# Editing a nanobody against Lampropedia cohaerens nitrite reductase

Target, nitrite reductase from Lampropedia cohaerens: MHTVAPDPGTASAGWQPICPLAEIWLNTGVCALVQGRQIAIFHLPDGRLFAIDNYDPKSCANVLSRGILGDIAGEPVVASPIYKQHYQLRTGTCMEDEAITLRTYTVEVRDGVVWINV

Starting nanobody, numbered sequentially rather than by an antibody scheme: QVQLQESGGGLVQAGGSLRLSCAASGRTFSIFFMGWFRKAPGKEREFVAAILLNGGTTYYADSVKGRFAFSRDNAKNTVYLQMNSLKPEDTAVYYCVATEFKLGSSGGREYQPYWGQGTQVTVSS

Structure prediction before any mutation:
């Protein structure tokens, strides 16, 4: 039995409602500010959603939601707007420096609303 | 910051009604989206209902459609969830959530959710 009062953002499931899906245009990203974390959420042209940390360790800036979406060898990626390195959206791995891996988050659409698991 | 205060929970017989209230205070002018989430013992937290404050578009989980209805008081920063035809499976802690929208310093779109502390709803058979 859990005796700690749950924080709504970390309690048992950690799911957070962000916005209606229509607010995240195709081929764009937005930033969600959740529990002190900046999370970039991307809506790909084919309708898939991905979420990664917004912080780019290479540029030391919270910029990835403004990155350019693309595909490299079948993998969806975002290119950093600062130094152009590519992060795989599925895994968070920097393609140019595999020692760097961003945290990824599960994303769901529930009745037209985007939710992320933090 | 935004603070949310839920009220209106309680004990009710199956088939009865309750009205939940969520009052927002603080810097509320950028709140564009408010909703309700519920957590029952042994279950994951689930979406219940939400409203876009601009234009009034509502969203409902399939399990509550036709029984629950949003409304809001334009004179107050308060939304209401009217819960009718309540069933024992509606028993849960109900949490209010509000999301503010702003343009970031670089022009990016930024969303920040805020949560209430929850109000217990118990539906007895």
């Amino acid at each position: 039995m859990h005796t700690v009062a749950p924080d709504p953002g970390t309690a048992s499931a950690g799911w957070q409602p962000i916005c209606p899906l229509a607010e995240i245009w195709l081929n764009t990203g937005v930033c969600a500010l959740v529990q002190g974390r900046q999370i970039a959420i991307f809506h790909l042209p084919d309708g898939r959603l991905f979420a990664i940390d917004n912080y780019d360790p290479k540029s030391c800036a919270n910029v990835l939601s403004r990155g350019i979406l693309g595909d490299i060898a079948g993998e969806p990626v975002v290119a950093s707007p600062i130094y152009k390195q590519h992060y795989q959206l599925r895994t968070g791995t920097c393609m140019e420096d595999e020692a760097i891996t961003l945290r990824t988050y599960t994303v769901e659409v529930r009745d037209g609303v985007v939710w992320i698991n933090v | 910051q935004v603070q949310l205060q839920e009220s209106g929970g309680g004990l009710v017989q199956a088939g009865g009604s309750l009205r939940l209230s969520c009052a927002a205070s603080g810097r509320t002018f950028s709140i564009f989206f408010m909703g309700w989430f519920r957590k029952a013992p042994g279950k994951e937290r689930e979406f219940v209902a939400a409203i876009l404050l601009n234009g009034g578009t509502t969203y409902y989980a399939d399990s509550v459609k036709g029984r629950f209805a949003f409304s809001r008081d334009n004179a107050k920063n308060t939304v209401y969830l009217q819960m009718n035809s309540l069933k024992p499976e509606d028993t849960a802690v109900y949490y209010c959530v509000a999301t503010e929208f702003k343009l970031g310093s670089s022009g990016g779109r930024e969303y920040q959710p805020y949560w209430g502390q929850g109000t217990q709803v118990t539906v007895s058979s």

All structures were computed, as was each judgment of whether an edit helped or hurt binding; nothing was measured.

## CDR1 and CDR3 at the target's E23 edge

R109E/P113A, both in CDR3, was predicted to weaken binding greatly. In the parent, the starting nanobody, R109 had hydrogen-bonded to the target's T28 and E23 backbone, lain against W25 and V30, and paired backbones with C31. The binder's P113 had rested on target V34. The mutant could not be placed reliably. A negative charge near the target's E23 was a plausible cause, but the proline was lost too.

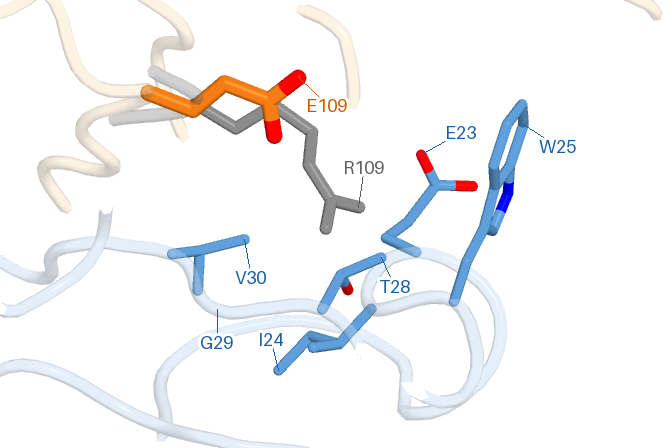
R109E near target E23, W25, T28 and V30, with the old side chain in gray, the new one in orange and target residues in blue. Each close-up shows one of several predicted models, with close polar atoms joined by dashes; some don't hold up in repeat predictions, and the text doesn't count them.

With F32N in CDR1, predicted affinity rose. The phenylalanine had lain against the target's C19, P20 and E23, whereas the asparagine hydrogen-bonded to E23. An amide probably suited that acidic neighbor better than a nonpolar ring did. This mutant became the parent.

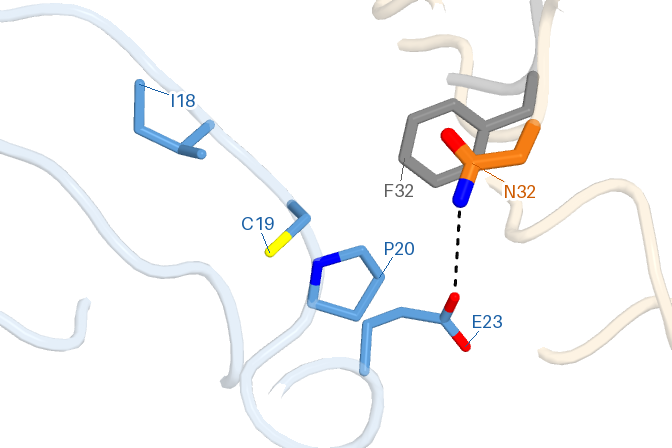
F32N beside target I18, C19, P20 and E23.

T99L/K102I in CDR3 was expected to be a much weaker binder. T99 had hydrogen-bonded to the backbone of target I18, while K102 only grazed target L33. No dependable complex emerged. Leucine has no hydroxyl to offer a backbone partner, which may have mattered, though the edits were not separated.

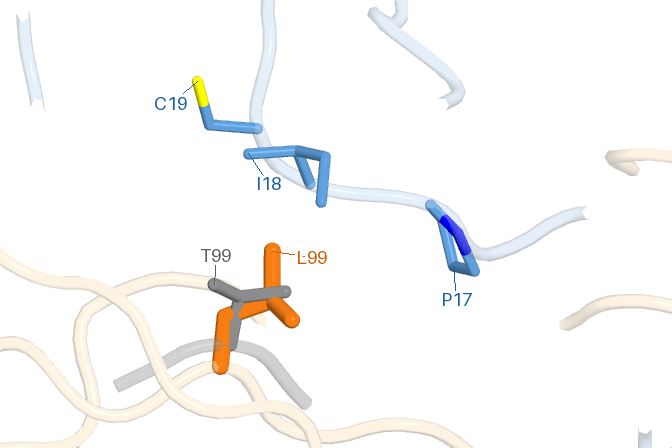
T99L beside target P17, I18 and C19.

S106G/E110L, also in CDR3, was predicted to strengthen binding. Position 106 exchanged the serine's hydrogen bond and packing with target R66 for a bond from the glycine backbone. L110 covered the target's C31 and L33, as the glutamate had. Leucine seemed a better match for that nonpolar surface, but glycine's flexibility could also have helped. Both edits were kept.

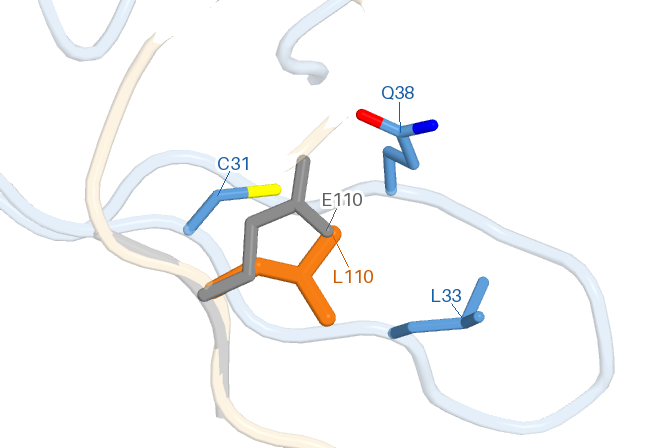
E110L with target C31, L33 and Q38.

## The P20 patch and the CDR3 strand

Predicted affinity fell steeply with F33L/Y111H. F33 in CDR1 had covered the target's P20 and V113. Y111 in CDR3 had touched target I18, C19, E23 and V30, hydrogen-bonded to E23, and paired its backbone with C31 and L33 like an added β-strand. The mutant's placement was uncertain. Shrinking two aromatic residues at once probably removed too much packing.

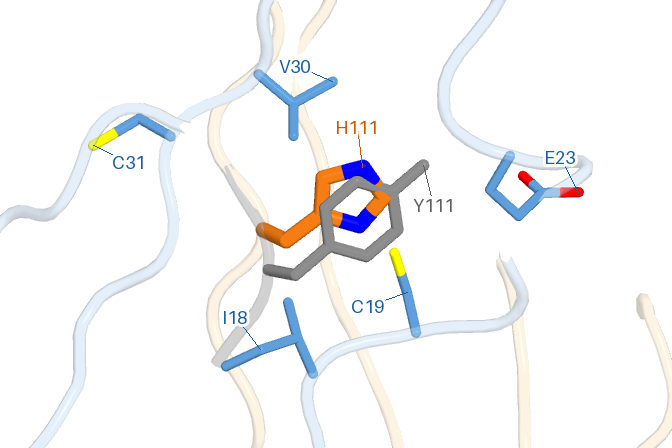
Y111H among target I18, C19, E23, V30 and C31.

Y59W/G104L was expected to enhance affinity. In CDR2, Y59 had touched only the target's P20; tryptophan also reached V113 and hydrogen-bonded to the D111 backbone. Position 104 in CDR3 made no lasting contact before or after. Elsewhere, the binder's L110 gained target A32, and its D62 no longer sat near the like charge of target D111. The larger ring offered the more visible explanation, although leucine might have shaped the loop. The pair was carried forward.

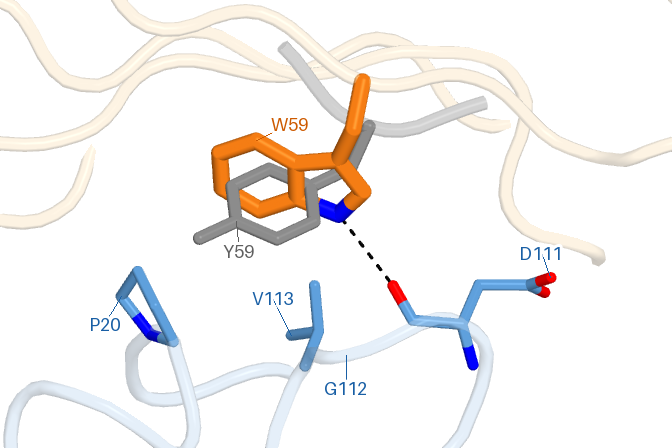
Y59W with target P20, D111, G112 and V113.

For L103P/L110E/Y111F in CDR3, predicted affinity was far lower. Position 103 still had no stable contact. E110 retained target L33 but lost C31 and A32. F111 lost target I18, the hydrogen bond to E23 and the backbone pairing with L33. The binder's P113 also left target V34, and its framework residues R45 and W115 lost hydrogen bonds to target W15 and Q16. Losses this widespread suggested that the strand and its surroundings had loosened.

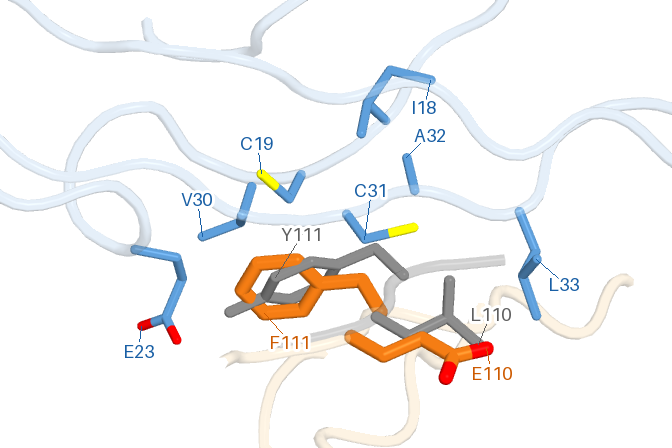
Y111F and L110E along target I18, C19, E23, V30, C31, A32 and L33.

G108Q/R109V/L110W in CDR3 was predicted to weaken binding severely. In the parent, G108 had only brushed target R66, R109 formed a salt bridge with target E23, and L110 covered target C31, A32 and L33. The model found no convincing arrangement for the mutant. Valine could not make the salt bridge and tryptophan may have been too bulky, but no single edit could be blamed.

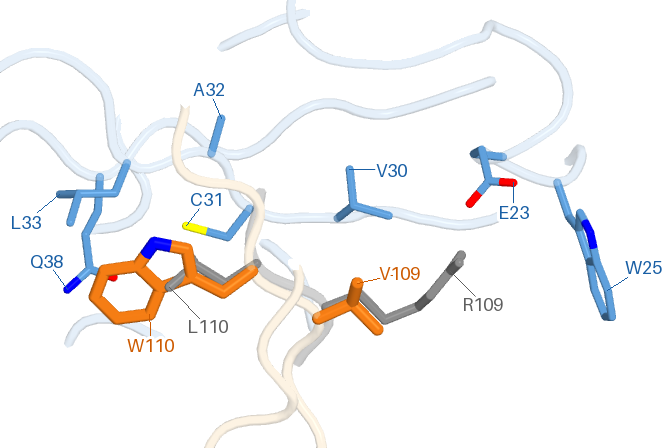
R109V and L110W near target E23, W25, V30, C31, A32 and L33.

G107D/L110W was expected to reduce affinity sharply. The glycine's faint contact with target R66 disappeared, and aspartate formed no salt bridge in its place. W110 touched the target's C31 and Q38 but lost A32 and L33, while the binder's R45 lost its bond to the target's W15 backbone. The large ring apparently fitted this surface less well than leucine, though replacing the glycine may also have strained CDR3.

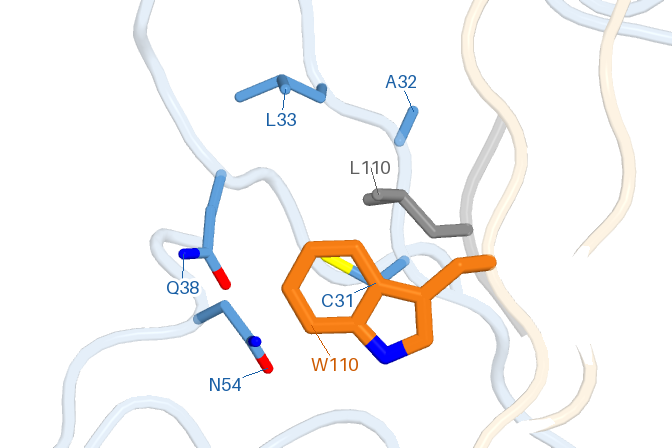
L110W with target C31, A32, L33, Q38 and N54.

Predicted affinity dropped a long way with R109F/Y114A in CDR3. F109 kept the backbone pairing with target C31 but lost the salt bridge and hydrogen bond to E23, along with the packing on V30. A114 gave up the tyrosine's contact with target V4. Backbone pairing alone seemed unable to make up for the lost side-chain contacts.

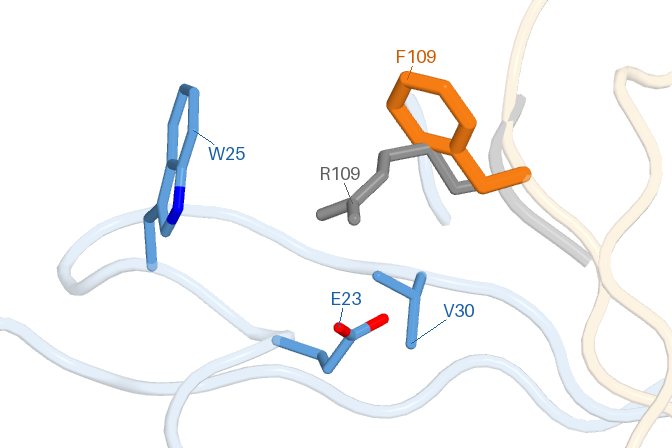
R109F near target E23, W25 and V30.

F33M was expected to be a weaker binder. Methionine still touched the target's P20 but no longer its V113, and the binder's D62 again lay near target D111. As a lone edit, it suggested that hydrophobicity was not enough here: a broad, rigid ring spanned the patch better than a flexible chain.

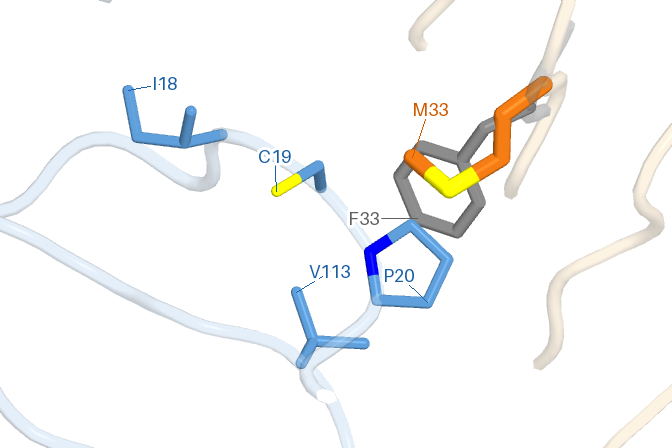
F33M with target I18, C19, P20 and V113.

Y111A/Q112N in CDR3 was predicted to weaken binding substantially. A111 preserved both backbone pairings but lost the tyrosine's hydrogen bond to target E23 and its packing on I18, C19 and V30. N112 touched target L33, as the glutamine had. The binder's F101 picked up target C19 and E23, while its L110 and P113 lost target A32 and V34. The missing ring was the likelier cause, and F101 apparently could not stand in for it.

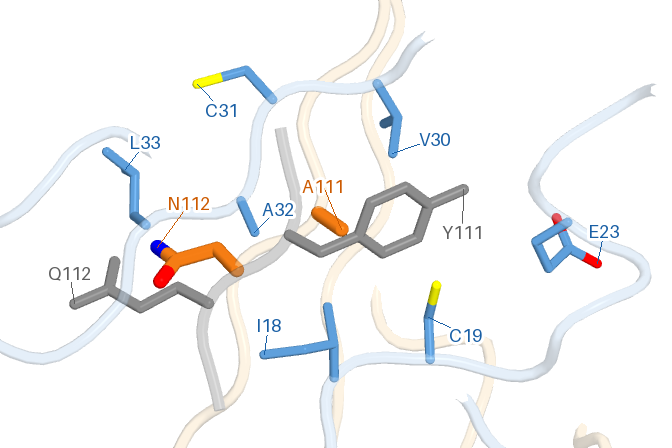
Y111A and Q112N along target I18, C19, E23, V30, C31, A32 and L33.

With Y111S/Y114F, predicted affinity was much lower, and the nanobody could not be positioned with any certainty. F114 retained a ring where tyrosine had met target V4. S111 retained a hydroxyl but lacked the ring that had covered target I18, C19 and V30 and extended that hydroxyl toward E23. This more drastic edit was the stronger suspect.

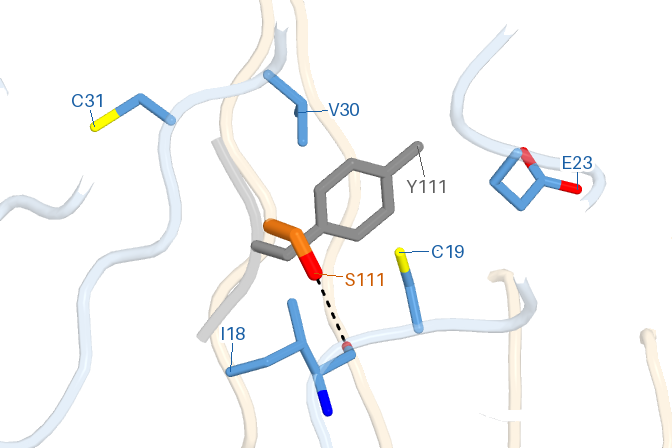
Y111S among target I18, C19, E23, V30 and C31.

## The R66 flank and the P20 patch

F33R/G107A/R109N was expected to reduce affinity greatly. No trustworthy complex was obtained. The edits put a charge where F33 had covered the nonpolar target residues P20 and V113, stiffened CDR3 near target R66, and removed the arginine that had paired with target E23. Any of these could have contributed.

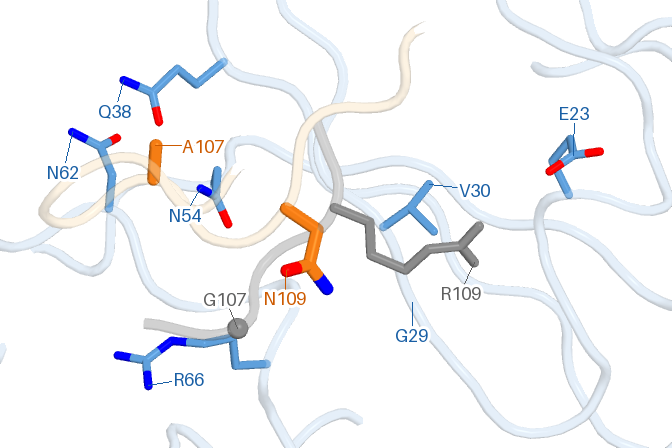
R109N and G107A near target E23, V30, N54, N62 and R66.

Predicted affinity fell with W59Y/Y111F. The restored Y59 held no lasting contact, giving up the tryptophan's grip on target P20, V113 and D111. F111 kept both backbone pairings and touched target C19, E23 and V30, but lost I18 and the hydrogen bond to E23. The decline was milder than when F111 came with L103P/L110E, consistent with the ring preserving much of the tyrosine's role. The hydroxyl's own value was not isolated.

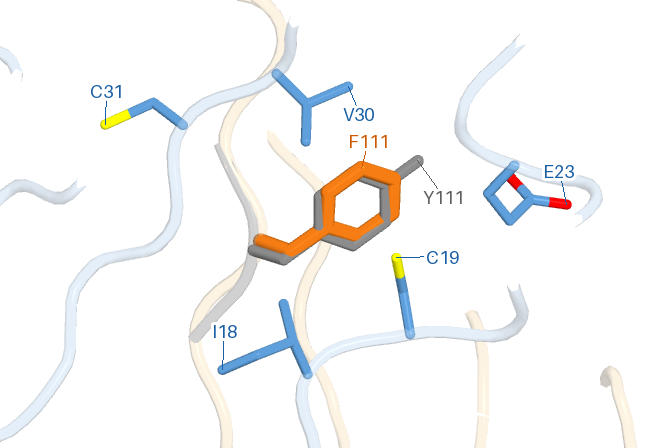
Y111F among target I18, C19, E23, V30 and C31.

F33V/G108H was expected to be a far weaker binder. Valine, like methionine, kept target P20 but lost V113. H108 lay against target R66 and hydrogen-bonded to it, where glycine had hardly reached. Either that gain failed to offset the smaller residue at 33, or histidine carried a cost that the contacts did not reveal.

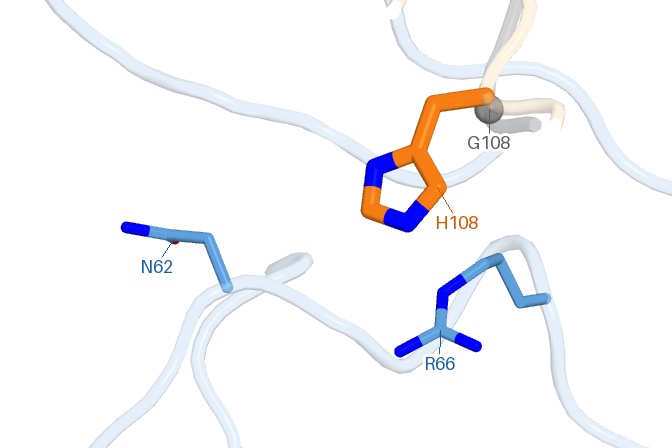
G108H beside target N62 and R66.

L52T/W59F/G108Q was predicted to strengthen binding. In CDR2, T52 only skimmed target P20, on which leucine had rested, and F59 kept P20 but lost target V113 and the D111 hydrogen bond. The binder's D62 returned near target D111, and its R45 lost the bond to target W15. Q108, however, lay against target R66 and hydrogen-bonded to N54, S65 and the N62 backbone. This polar network probably outweighed the losses, implying that the earlier Q108 mutant had suffered from R109V/L110W. All three edits were kept.

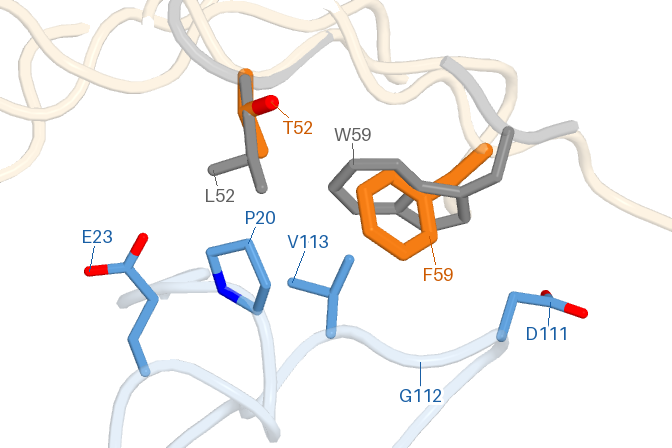
W59F and L52T near target P20, E23, D111, G112 and V113.

## The whole interface

That mutant was the best design overall. It carried F32N/L52T/Y59F/G104L/S106G/G108Q/E110L relative to the start, its interface was modelled with confidence, and its predicted affinity was far higher.

Its sequence: QVQLQESGGGLVQAGGSLRLSCAASGRTFSINFMGWFRKAPGKEREFVAAITLNGGTTFYADSVKGRFAFSRDNAKNTVYLQMNSLKPEDTAVYYCVATEFKLLSGGQRLYQPYWGQGTQVTVSS

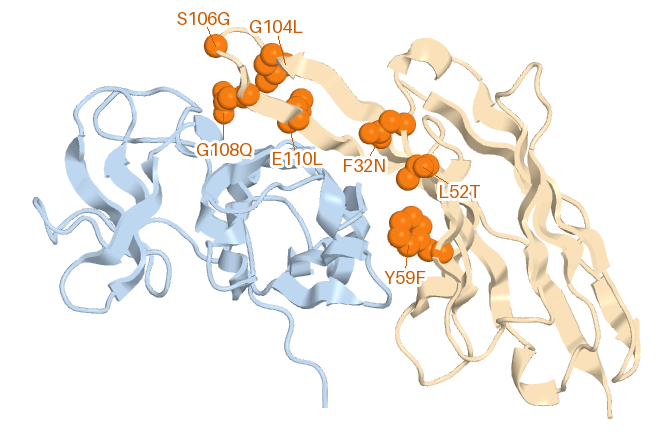
The final complex, with the target in pale blue, the binder in pale orange and side chains differing from the start as orange spheres.

The predictions favored a CDR3 strand paired with the backbone of target C31 and L33. Along it, they favored arginine at binder position 109 for the target's E23, W25 and V30, and leucine at 110 for its C31, A32 and L33. At 111 they favored tyrosine, covering target I18, C19 and V30 while bonding to E23. Around the strand, the preferred binder residues were phenylalanine at 33 across target P20 and V113, asparagine at 32 near target E23, and glutamine at 108 in the polar site beside target R66. Position 59 accommodated more than one aromatic residue over target P20.

The predictions argued against replacing F33, R109 or Y111, or putting tryptophan at 110. Only F33 among these was changed on its own, so the other warnings rested on combined edits and lost contacts.